A surface that mixes an exposed strand edge, hydrophobic side chains and charged groups asks several things of a binder at once. Backbone groups need hydrogen-bond partners, nonpolar patches need cover of the right shape, and charges need either water or a counterpart. The target here, a eukaryotic Macro domain-containing protein, posed that problem to an 83-residue minibinder. All structures and outcomes below were predicted by computation, and none was measured in an assay.

Target sequence: MEIITYQEFQGDLFSGTDDFALCHCVSRDYNMGKGIATIFKNRFGRVEELKAQNANIGGCSFLNDNGRFLYYLVTKEKYFQKPTYESLTQSLVCLKNHCLRHGVTRIAMPKIGCGLDKLVWNRVREIILDTFSNSGIAIRVYSI

Starting binder sequence: NKGKKKTKRTRRIKAKIRRLRRELRKMQREYRRLRREIEETGSGKAKAALKALIKRSAKVFLKESAEVAKLGHVGLTKPIYAN

Modelled complex:
């Protein structure tokens, strides 16, 4: 039996999560024109810094925000496209590896890959649990 | 539910959350220190200490999560696998 610290919350991702790394999904064009991505763009900006990292589909880009990381999971090419479970899995592995290298122990995220992106949450949840199993990284998922 | 007495309960819950988060921040600093030591030296003692710290951190995180859930009147929707 493996140990994993995982919780799903109903609430605002940005309320009381200053000590957490945050993540959400983006397209490689960083359009961030709908959904929670608009809130990330409006609050944190720095889109040109993200683009300069040249992350491919299945990768991630990041910002240092006052000592905690914000992670942008690059799961699709253009904003109007849909991710795959494979591209999401690859991006989560990228996120996990960066967290391990940088001593990040707590991540808060929305229900990534769902809603406009059309992936099924039960499947995405399994991918998250599998990816972060035995990592020492705690996961909190927020939804409204 | 007694409605408007929530202000006093809410303050107690928030105070506990702040205490737990201070503990989590201390543990994250120790986590980083142990990770660095392992990277630099490969220390077996540091690896064992990191494993123990991860288990303790998970318990504190779950306590903090339970307190946060009380504020939103939300249930924890997915239990942590513990066995």
């Amino acid at each position: 039996m493996e140990i994993i610290t995982y919780q799903e919350f109903q609430g605002d991702l940005f309320s009381g999560t200053d000590d957490f790394a945050l993540c959400h999904c983006v397209s490689r064009d960083y359009n961030m024109g709908k959904g929670i991505a608009t809130i990330f763009k409006n609050r944190f900006g720095r889109v040109e810094e993200l683009k300069a990292q040249n992350a491919n589909i299945g990768g991630c880009s990041f910002l240092n925000d006052n000592g905690r990381f914000l992670y942008y999971l690059v799961t699709k090419e253009k904003y109007f496209q849909k991710p795959t479970y494979e591209s999401l899995t690859q991006s989560l592995v990228c996120l996990k590896n960066h967290c391990l290298r940088h001593g990040v122990t707590r991540i808060a995220m929305p229900k990534i890959g769902c809603g406009l992106d059309k992936l099924v949450w039960n499947r995405v949840r399994e991918i998250i649990l599998d990816t972060f199993s035995n990592s020492g990284i705690a996961i909190r998922v927020y939804s409204i | 539910n007694k409605g408007k007495k929530k202000t006093k309960r809410t303050r107690r819950i928030k105070a506990k959350i702040r205490r737990l988060r201070r503990e989590l921040r201390k543990m994250q600093r120790e986590y980083r220190r142990l990770r660095r030591e392992i990277e630099e030296t490969g220390s077996g003692k540091a690896k064992a200490a990191l494993k123990a710290l991860i288990k303790r951190s998970a318990k504190v995180f779950l306590k903090e999560s339970a307190e946060v859930a009380k504020l939103g009147h939300v249930g924890l929707t997915k239990p942590i696998y513990a066995n």

The binder presented two helices and a strand to the target. Each trial made replacements in the running best, initially the starting design, and was compared with it.

## Trial 1: positions 61 and 68

Phe61Trp + Val68Glu made predicted affinity far lower. On the binder's second helix, Phe61 had nestled among target Thr5, Phe20, Arg106, Ala138 and Arg140, while Val68 lay against target Phe9. The variant had no reliable bound structure. The larger indole may have been crowded, or the carboxylate poorly suited to an aromatic neighbour.

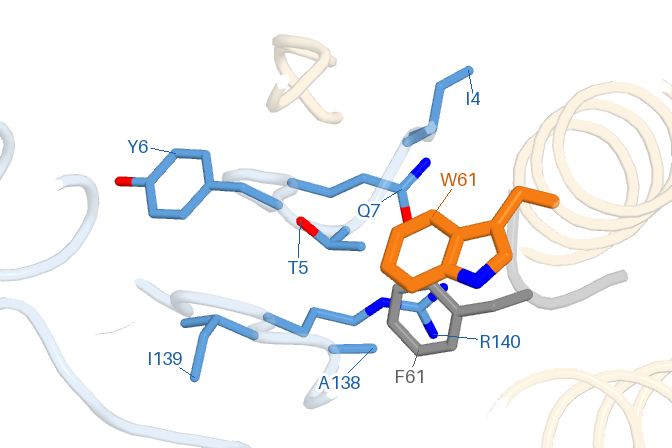
Phe61Trp near target Thr5, Ala138 and Arg140, with the old side chain in gray, the new one in orange and target residues in blue. Throughout, dashed lines are the polar contacts of just the one model drawn; the description keeps to bonds found in a majority of the models.

## Trial 2: positions 62 and 83

Leu62Lys + Asn83Ser left computed binding essentially unchanged and was not kept. Lysine gave up the leucine's contact with target Gln7, and serine, like asparagine, only grazed target Met1. Neither original side chain appeared essential.

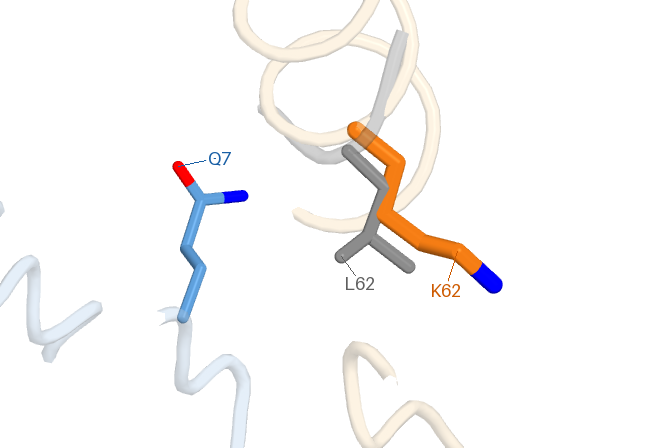
Leu62Lys beside target Gln7.

## Trial 3: positions 35 and 62

With Arg35Val + Leu62Thr, computed binding went down sharply. Binder Arg35 had rested on target Leu100, and binder Leu62 on target Gln7, but the variant could not be placed with confidence. The earlier tolerance of lysine at 62 cast suspicion on losing the long arginine, although both new residues were β-branched and could have weakened their helices.

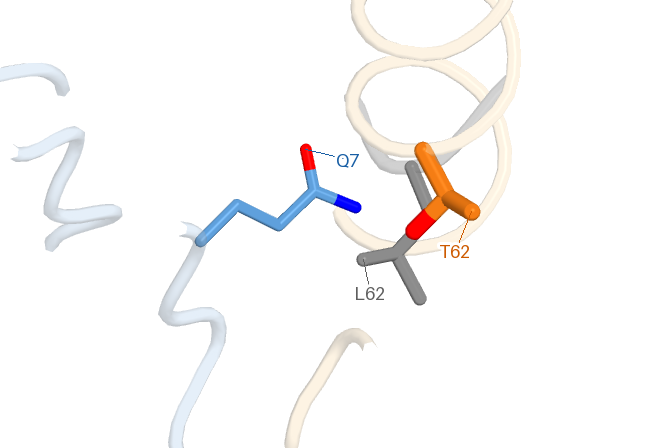
Leu62Thr beside target Gln7.

## Trial 4: positions 25 and 79

Arg25Trp + Pro79Thr gave higher predicted affinity and became the running best. On the first helix, position 25 lost its salt bridge to target Asp19, and the tryptophan only brushed target Arg106. In the strand, proline had scarcely reached target Tyr6, whereas threonine settled against target Gln7. Binder Val74 also replaced Val68 against target Phe9. Threonine suits an extended backbone and supplies the amide hydrogen that proline lacks, a plausible benefit that this pair did not isolate.

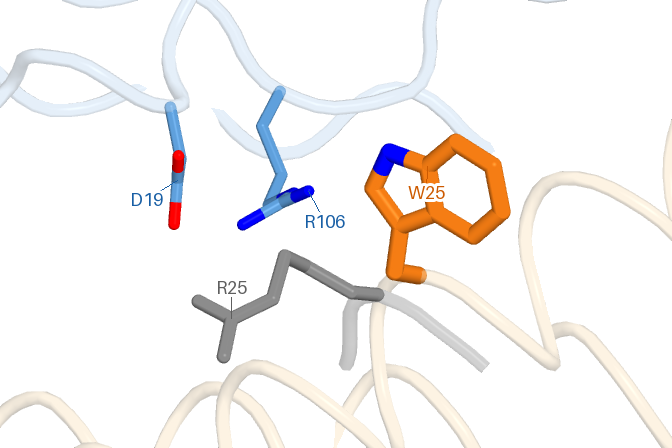
Arg25Trp near target Asp19 and Arg106.

## Trial 5: positions 64 and 79

Glu64Trp + Thr79Tyr was expected to reduce affinity greatly. The glutamate had formed a salt bridge with target Arg140, and the threonine had touched target Gln7. No dependable complex emerged, so the loss of charge pairing and the bulk of two aromatic groups both remained possible causes.

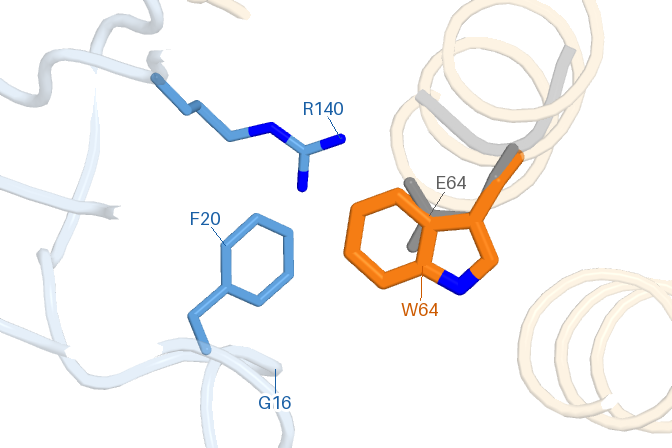
Glu64Trp, laid onto the earlier design's pose, near target Gly16, Phe20 and Arg140.

## Trial 6: positions 24 and 76

Predicted affinity was much lower for Leu24Trp + Leu76Ser. Binder Leu24 had lain along target Arg106, and binder Leu76 had covered target Gln7 and Phe9. The variant's placement was uncertain. Tryptophan may have been too large for the first site, or serine too small and polar for the second.

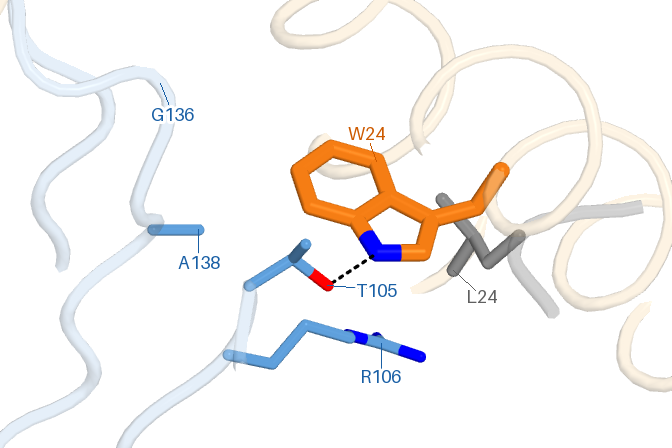
Leu24Trp near target Thr105, Arg106, Gly136 and Ala138.

## Trial 7: positions 73 and 76

His73Tyr + Leu76Phe sent computed binding far down. Loop position 73 stayed peripheral, trading a faint contact with target Ser15 for faint ones with Gln10 and Gly11. Phenylalanine merely skimmed target Gln7 and Glu8, without the leucine's packing on target Phe9. The binder gained a backbone hydrogen bond to target Gln10 but lost one to Glu8, suggesting that the strand had been unsettled.

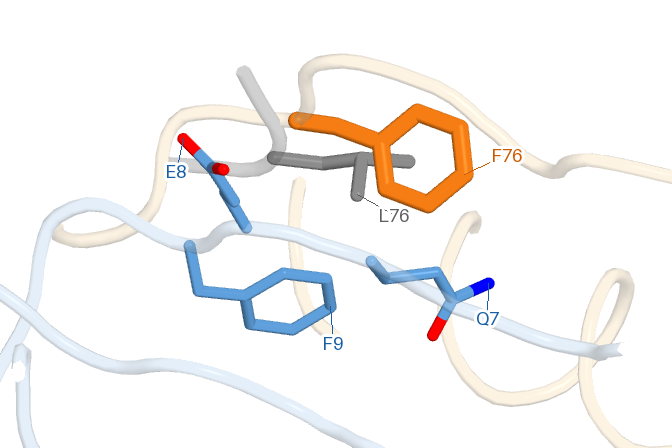
Leu76Phe beside target Gln7, Glu8 and Phe9.

## Trial 8: positions 32 and 74

Arg32His + Val74Gln lowered predicted affinity severely. The arginine had hydrogen-bonded to the backbone of target His102 and leaned on Gly103, while the valine had covered target Phe9 and Gly11. No trustworthy arrangement was found for the variant. A polar amide may have been a poor substitute for valine on that patch, though the histidine could also have contributed.

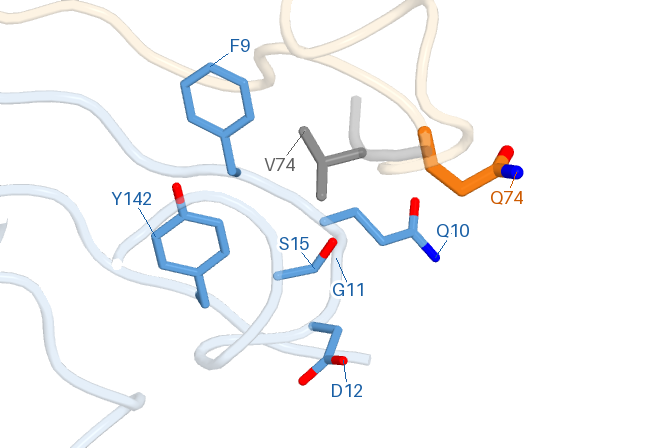
Val74Gln near target Phe9, Gly11 and Tyr142.

## Trial 9: positions 32 and 82

Arg32Leu + Ala82Val was expected to enhance affinity, and both replacements were carried forward. Leucine gave up the arginine's hydrogen bond but lay against target His102 and Gly103, and binder Gln28 gained a hydrogen bond to the backbone of that glycine. Valine kept the backbone pairing with target Ile4 and added packing against Glu2 and Ile4. Closer nonpolar contact at either site could have explained the gain.

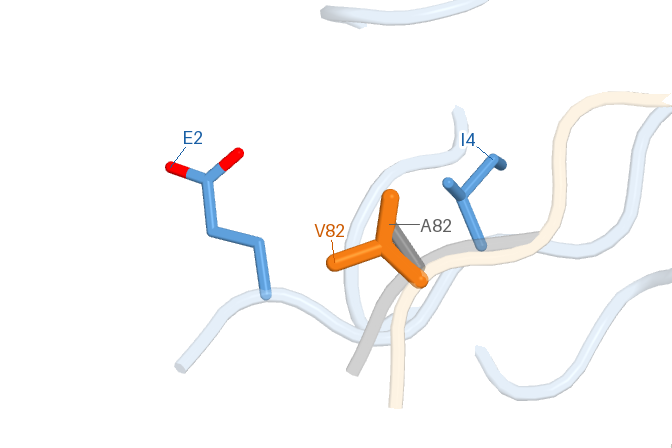
Ala82Val beside target Glu2 and Ile4.

## Trial 10: positions 61 and 78

Computed binding fell steeply with Phe61Val + Lys78Val. The phenyl ring had touched five target residues, and the lysine had paired its backbone with target Glu8 while lying against Glu8 and Arg125. No convincing complex was predicted. Valine was probably too short for one or both roles, outweighing any relief of repulsion from target Arg125.

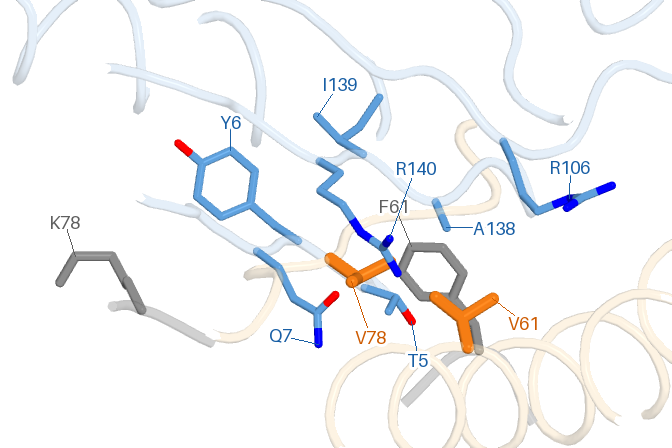
Phe61Val + Lys78Val, laid onto the earlier design's pose, with target Thr5, Tyr6, Arg106 and Arg140.

## Trial 11: positions 61 and 74

Phe61Leu + Val74Glu had far lower predicted affinity. Leucine made only glancing contact with target Phe20, Arg106, Ala138 and Arg140. Glutamate hardly reached target Phe9 and Gln10, where valine had fitted against Phe9, Gly11 and Tyr142. Both patches loosened, consistent with a need for a broad ring at one and a compact nonpolar group at the other.

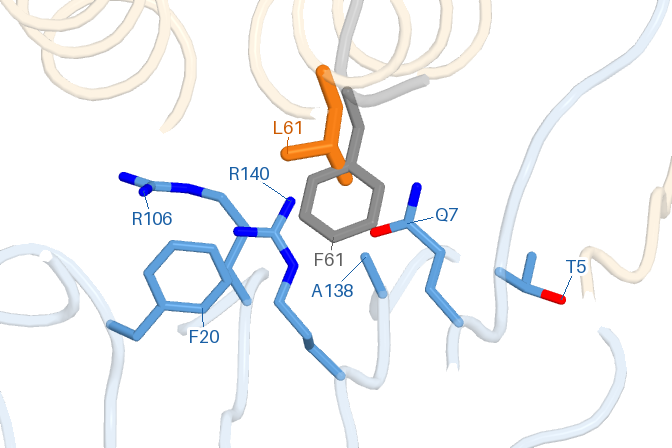
Phe61Leu among target Thr5, Phe20, Arg106, Ala138 and Arg140.

## Trial 12: positions 31 and 78

For Tyr31Leu + Lys78His, computed binding went down by a wide margin. Tyrosine had covered target Gly103 and Thr105 and hydrogen-bonded to the backbone of Ser135, whereas leucine only brushed Thr105 and Gly136. Histidine retained the contacts with target Glu8 but lost the packing against Arg125. Binder Arg35 also switched its hydrogen bond from target Leu100 to Ser135. The contacts did not reveal which change mattered most.

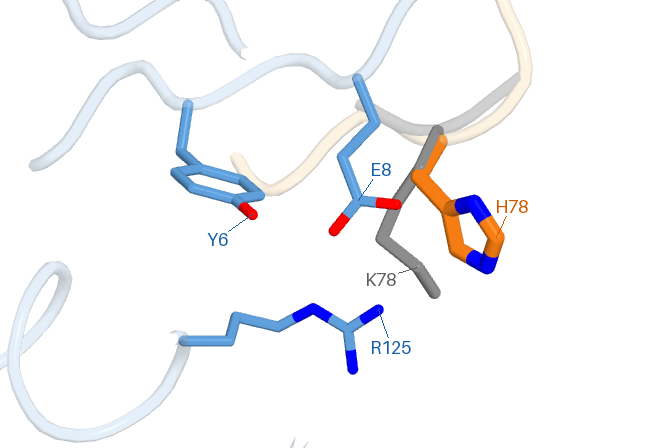
Lys78His near target Tyr6, Glu8 and Arg125.

## Trial 13: position 25

Trp25Arg raised predicted affinity and gave a new running best. Tryptophan had simply rested against target Asp19, while arginine kept that contact and restored the salt bridge. Binder Ser65 also gained a hydrogen bond to target Arg140. This single replacement isolated a preference for arginine, probably through charge pairing, and implied that the gain in trial 4 had come from Pro79Thr.

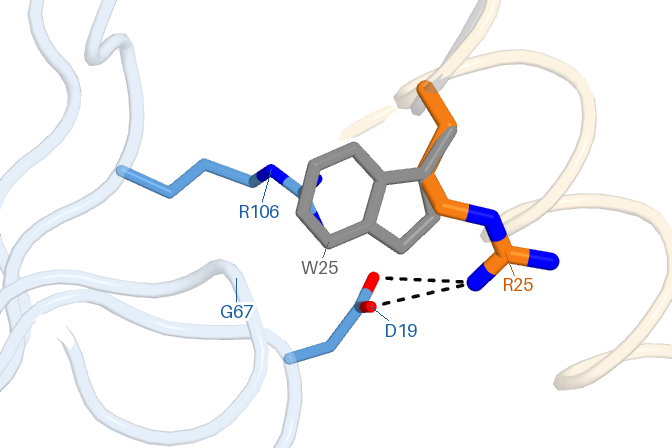
Trp25Arg near target Asp19, Gly67 and Arg106.

## Trial 14: positions 31 and 54

Tyr31Ser + Ile54Leu left predicted affinity about level, so the running best stood. Serine replaced the tyrosine's broad packing and its bond to target Ser135 with a hydrogen bond to the backbone of target Gly103. Leucine kept contact with target Gly136 but lost Ile3. The ring at 31 was thus dispensable in this pairing, perhaps because serine offered a polar contact that leucine could not in trial 12.

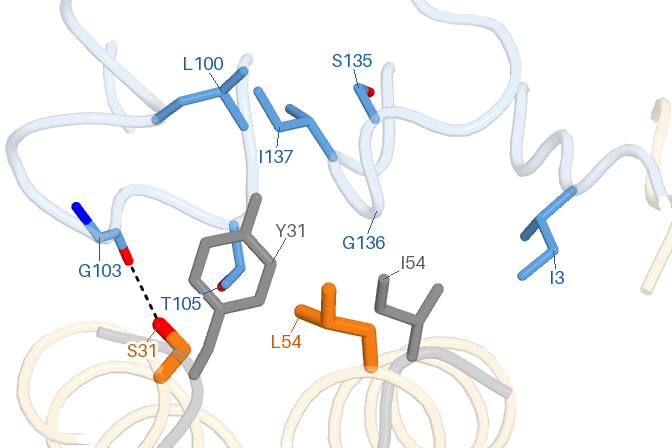
Tyr31Ser + Ile54Leu with target Ile3, Gly103, Thr105, Ser135 and Gly136.

## Trial 15: positions 65 and 80

Ser65Trp + Ile80Val was expected to reduce affinity drastically. The serine had hydrogen-bonded to target Gln7 and Arg140 beside Phe9, and the isoleucine had paired with target Tyr6 and packed against Tyr6 and Leu129. The variant's binding mode was unresolved. An indole in a small polar site seemed the likelier problem, although shortening the isoleucine may also have cost packing.

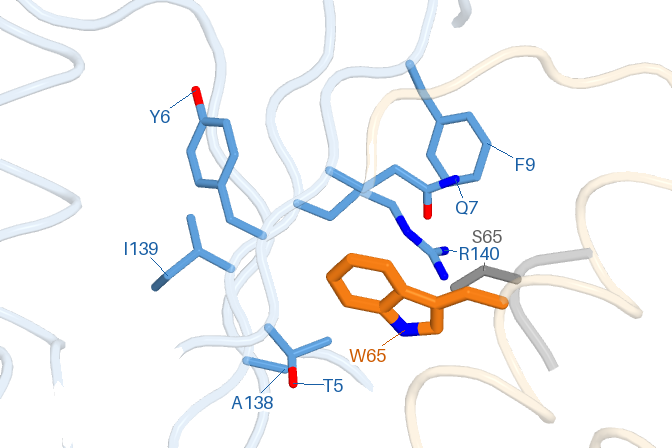
Ser65Trp near target Gln7, Phe9 and Arg140.

## Trial 16: positions 28 and 51

Gln28Leu + Lys51Phe brought a large drop in computed binding. The glutamine had hydrogen-bonded to target Gly103, Thr105 and Arg106, whereas the lysine had no lasting partner. Leucine's inability to make those bonds offered the simplest explanation, but without a credible complex an effect of the phenylalanine could not be excluded.

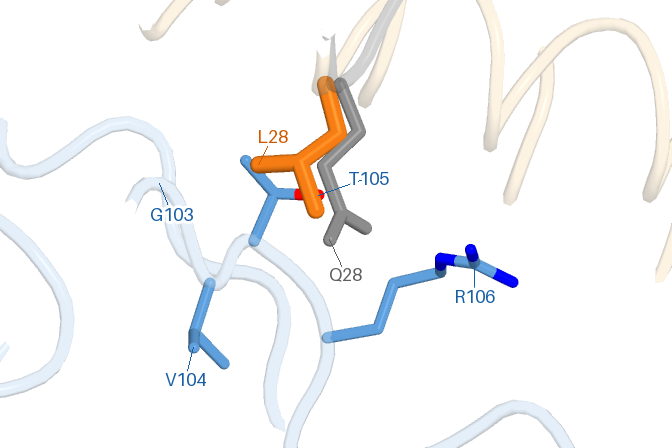
Gln28Leu, laid onto the earlier design's pose, beside target Gly103, Val104, Thr105 and Arg106.

## Trial 17: positions 64 and 82

Predicted affinity was far lower with Glu64Lys + Val82Ala. Lysine reversed the charge that had paired with target Arg140, and alanine removed the branches that had met target Ile4. No bound geometry could be assigned reliably. Since earlier designs had accommodated alanine at 82, repulsion at 64 was the more probable main cause.

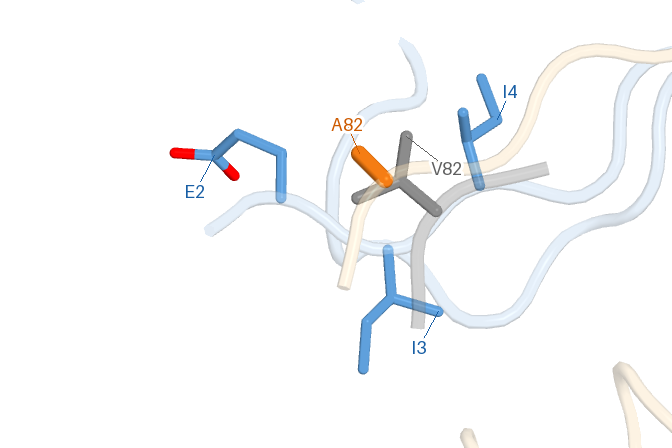
Val82Ala beside target Glu2, Ile3 and Ile4.

## The design and its site

The overall best was the design from trial 13, which differed from the start by Arg32Leu + Pro79Thr + Ala82Val. Its predicted affinity was far higher than the starting design's, and its interface was modelled with confidence.

Final binder sequence: NKGKKKTKRTRRIKAKIRRLRRELRKMQREYLRLRREIEETGSGKAKAALKALIKRSAKVFLKESAEVAKLGHVGLTKTIYVN

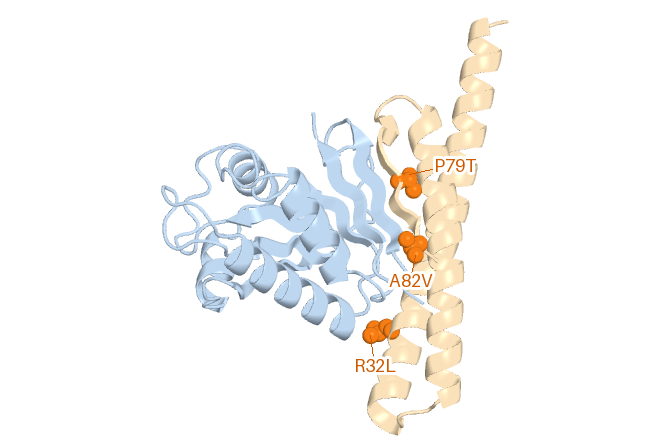
The whole final complex, with the target in pale blue, the binder in pale orange and the side chains that differ from the start as orange spheres.

The predictions favored a fitted aromatic centre surrounded by matched polar groups, although most preferences were inferred from paired replacements. Binder Phe61 filled the site around target Phe20 and Ala138. Around it, the favored binder offered a positive Arg25 to target Asp19, a negative Glu64 and a small polar Ser65 to target Arg140, and the amide of Gln28 to target Gly103, Thr105 and Arg106. Leucines at 24 and 32 and a long arginine at 35 extended the first helix's contact.

Along the target's strand edge, the predictions favored backbone pairing supported by β-branched residues at binder positions 79, 80 and 82, a long lysine at 78, and aliphatic side chains at 74 and 76 over target Phe9. Binder positions 31, 54, 62 and 83 showed some latitude. The changes they argued against were resizing the ring at 61, breaking either salt bridge, removing the amide at 28, putting tryptophan at 24 or 65, making 74 or 76 polar, and leaving proline in the strand.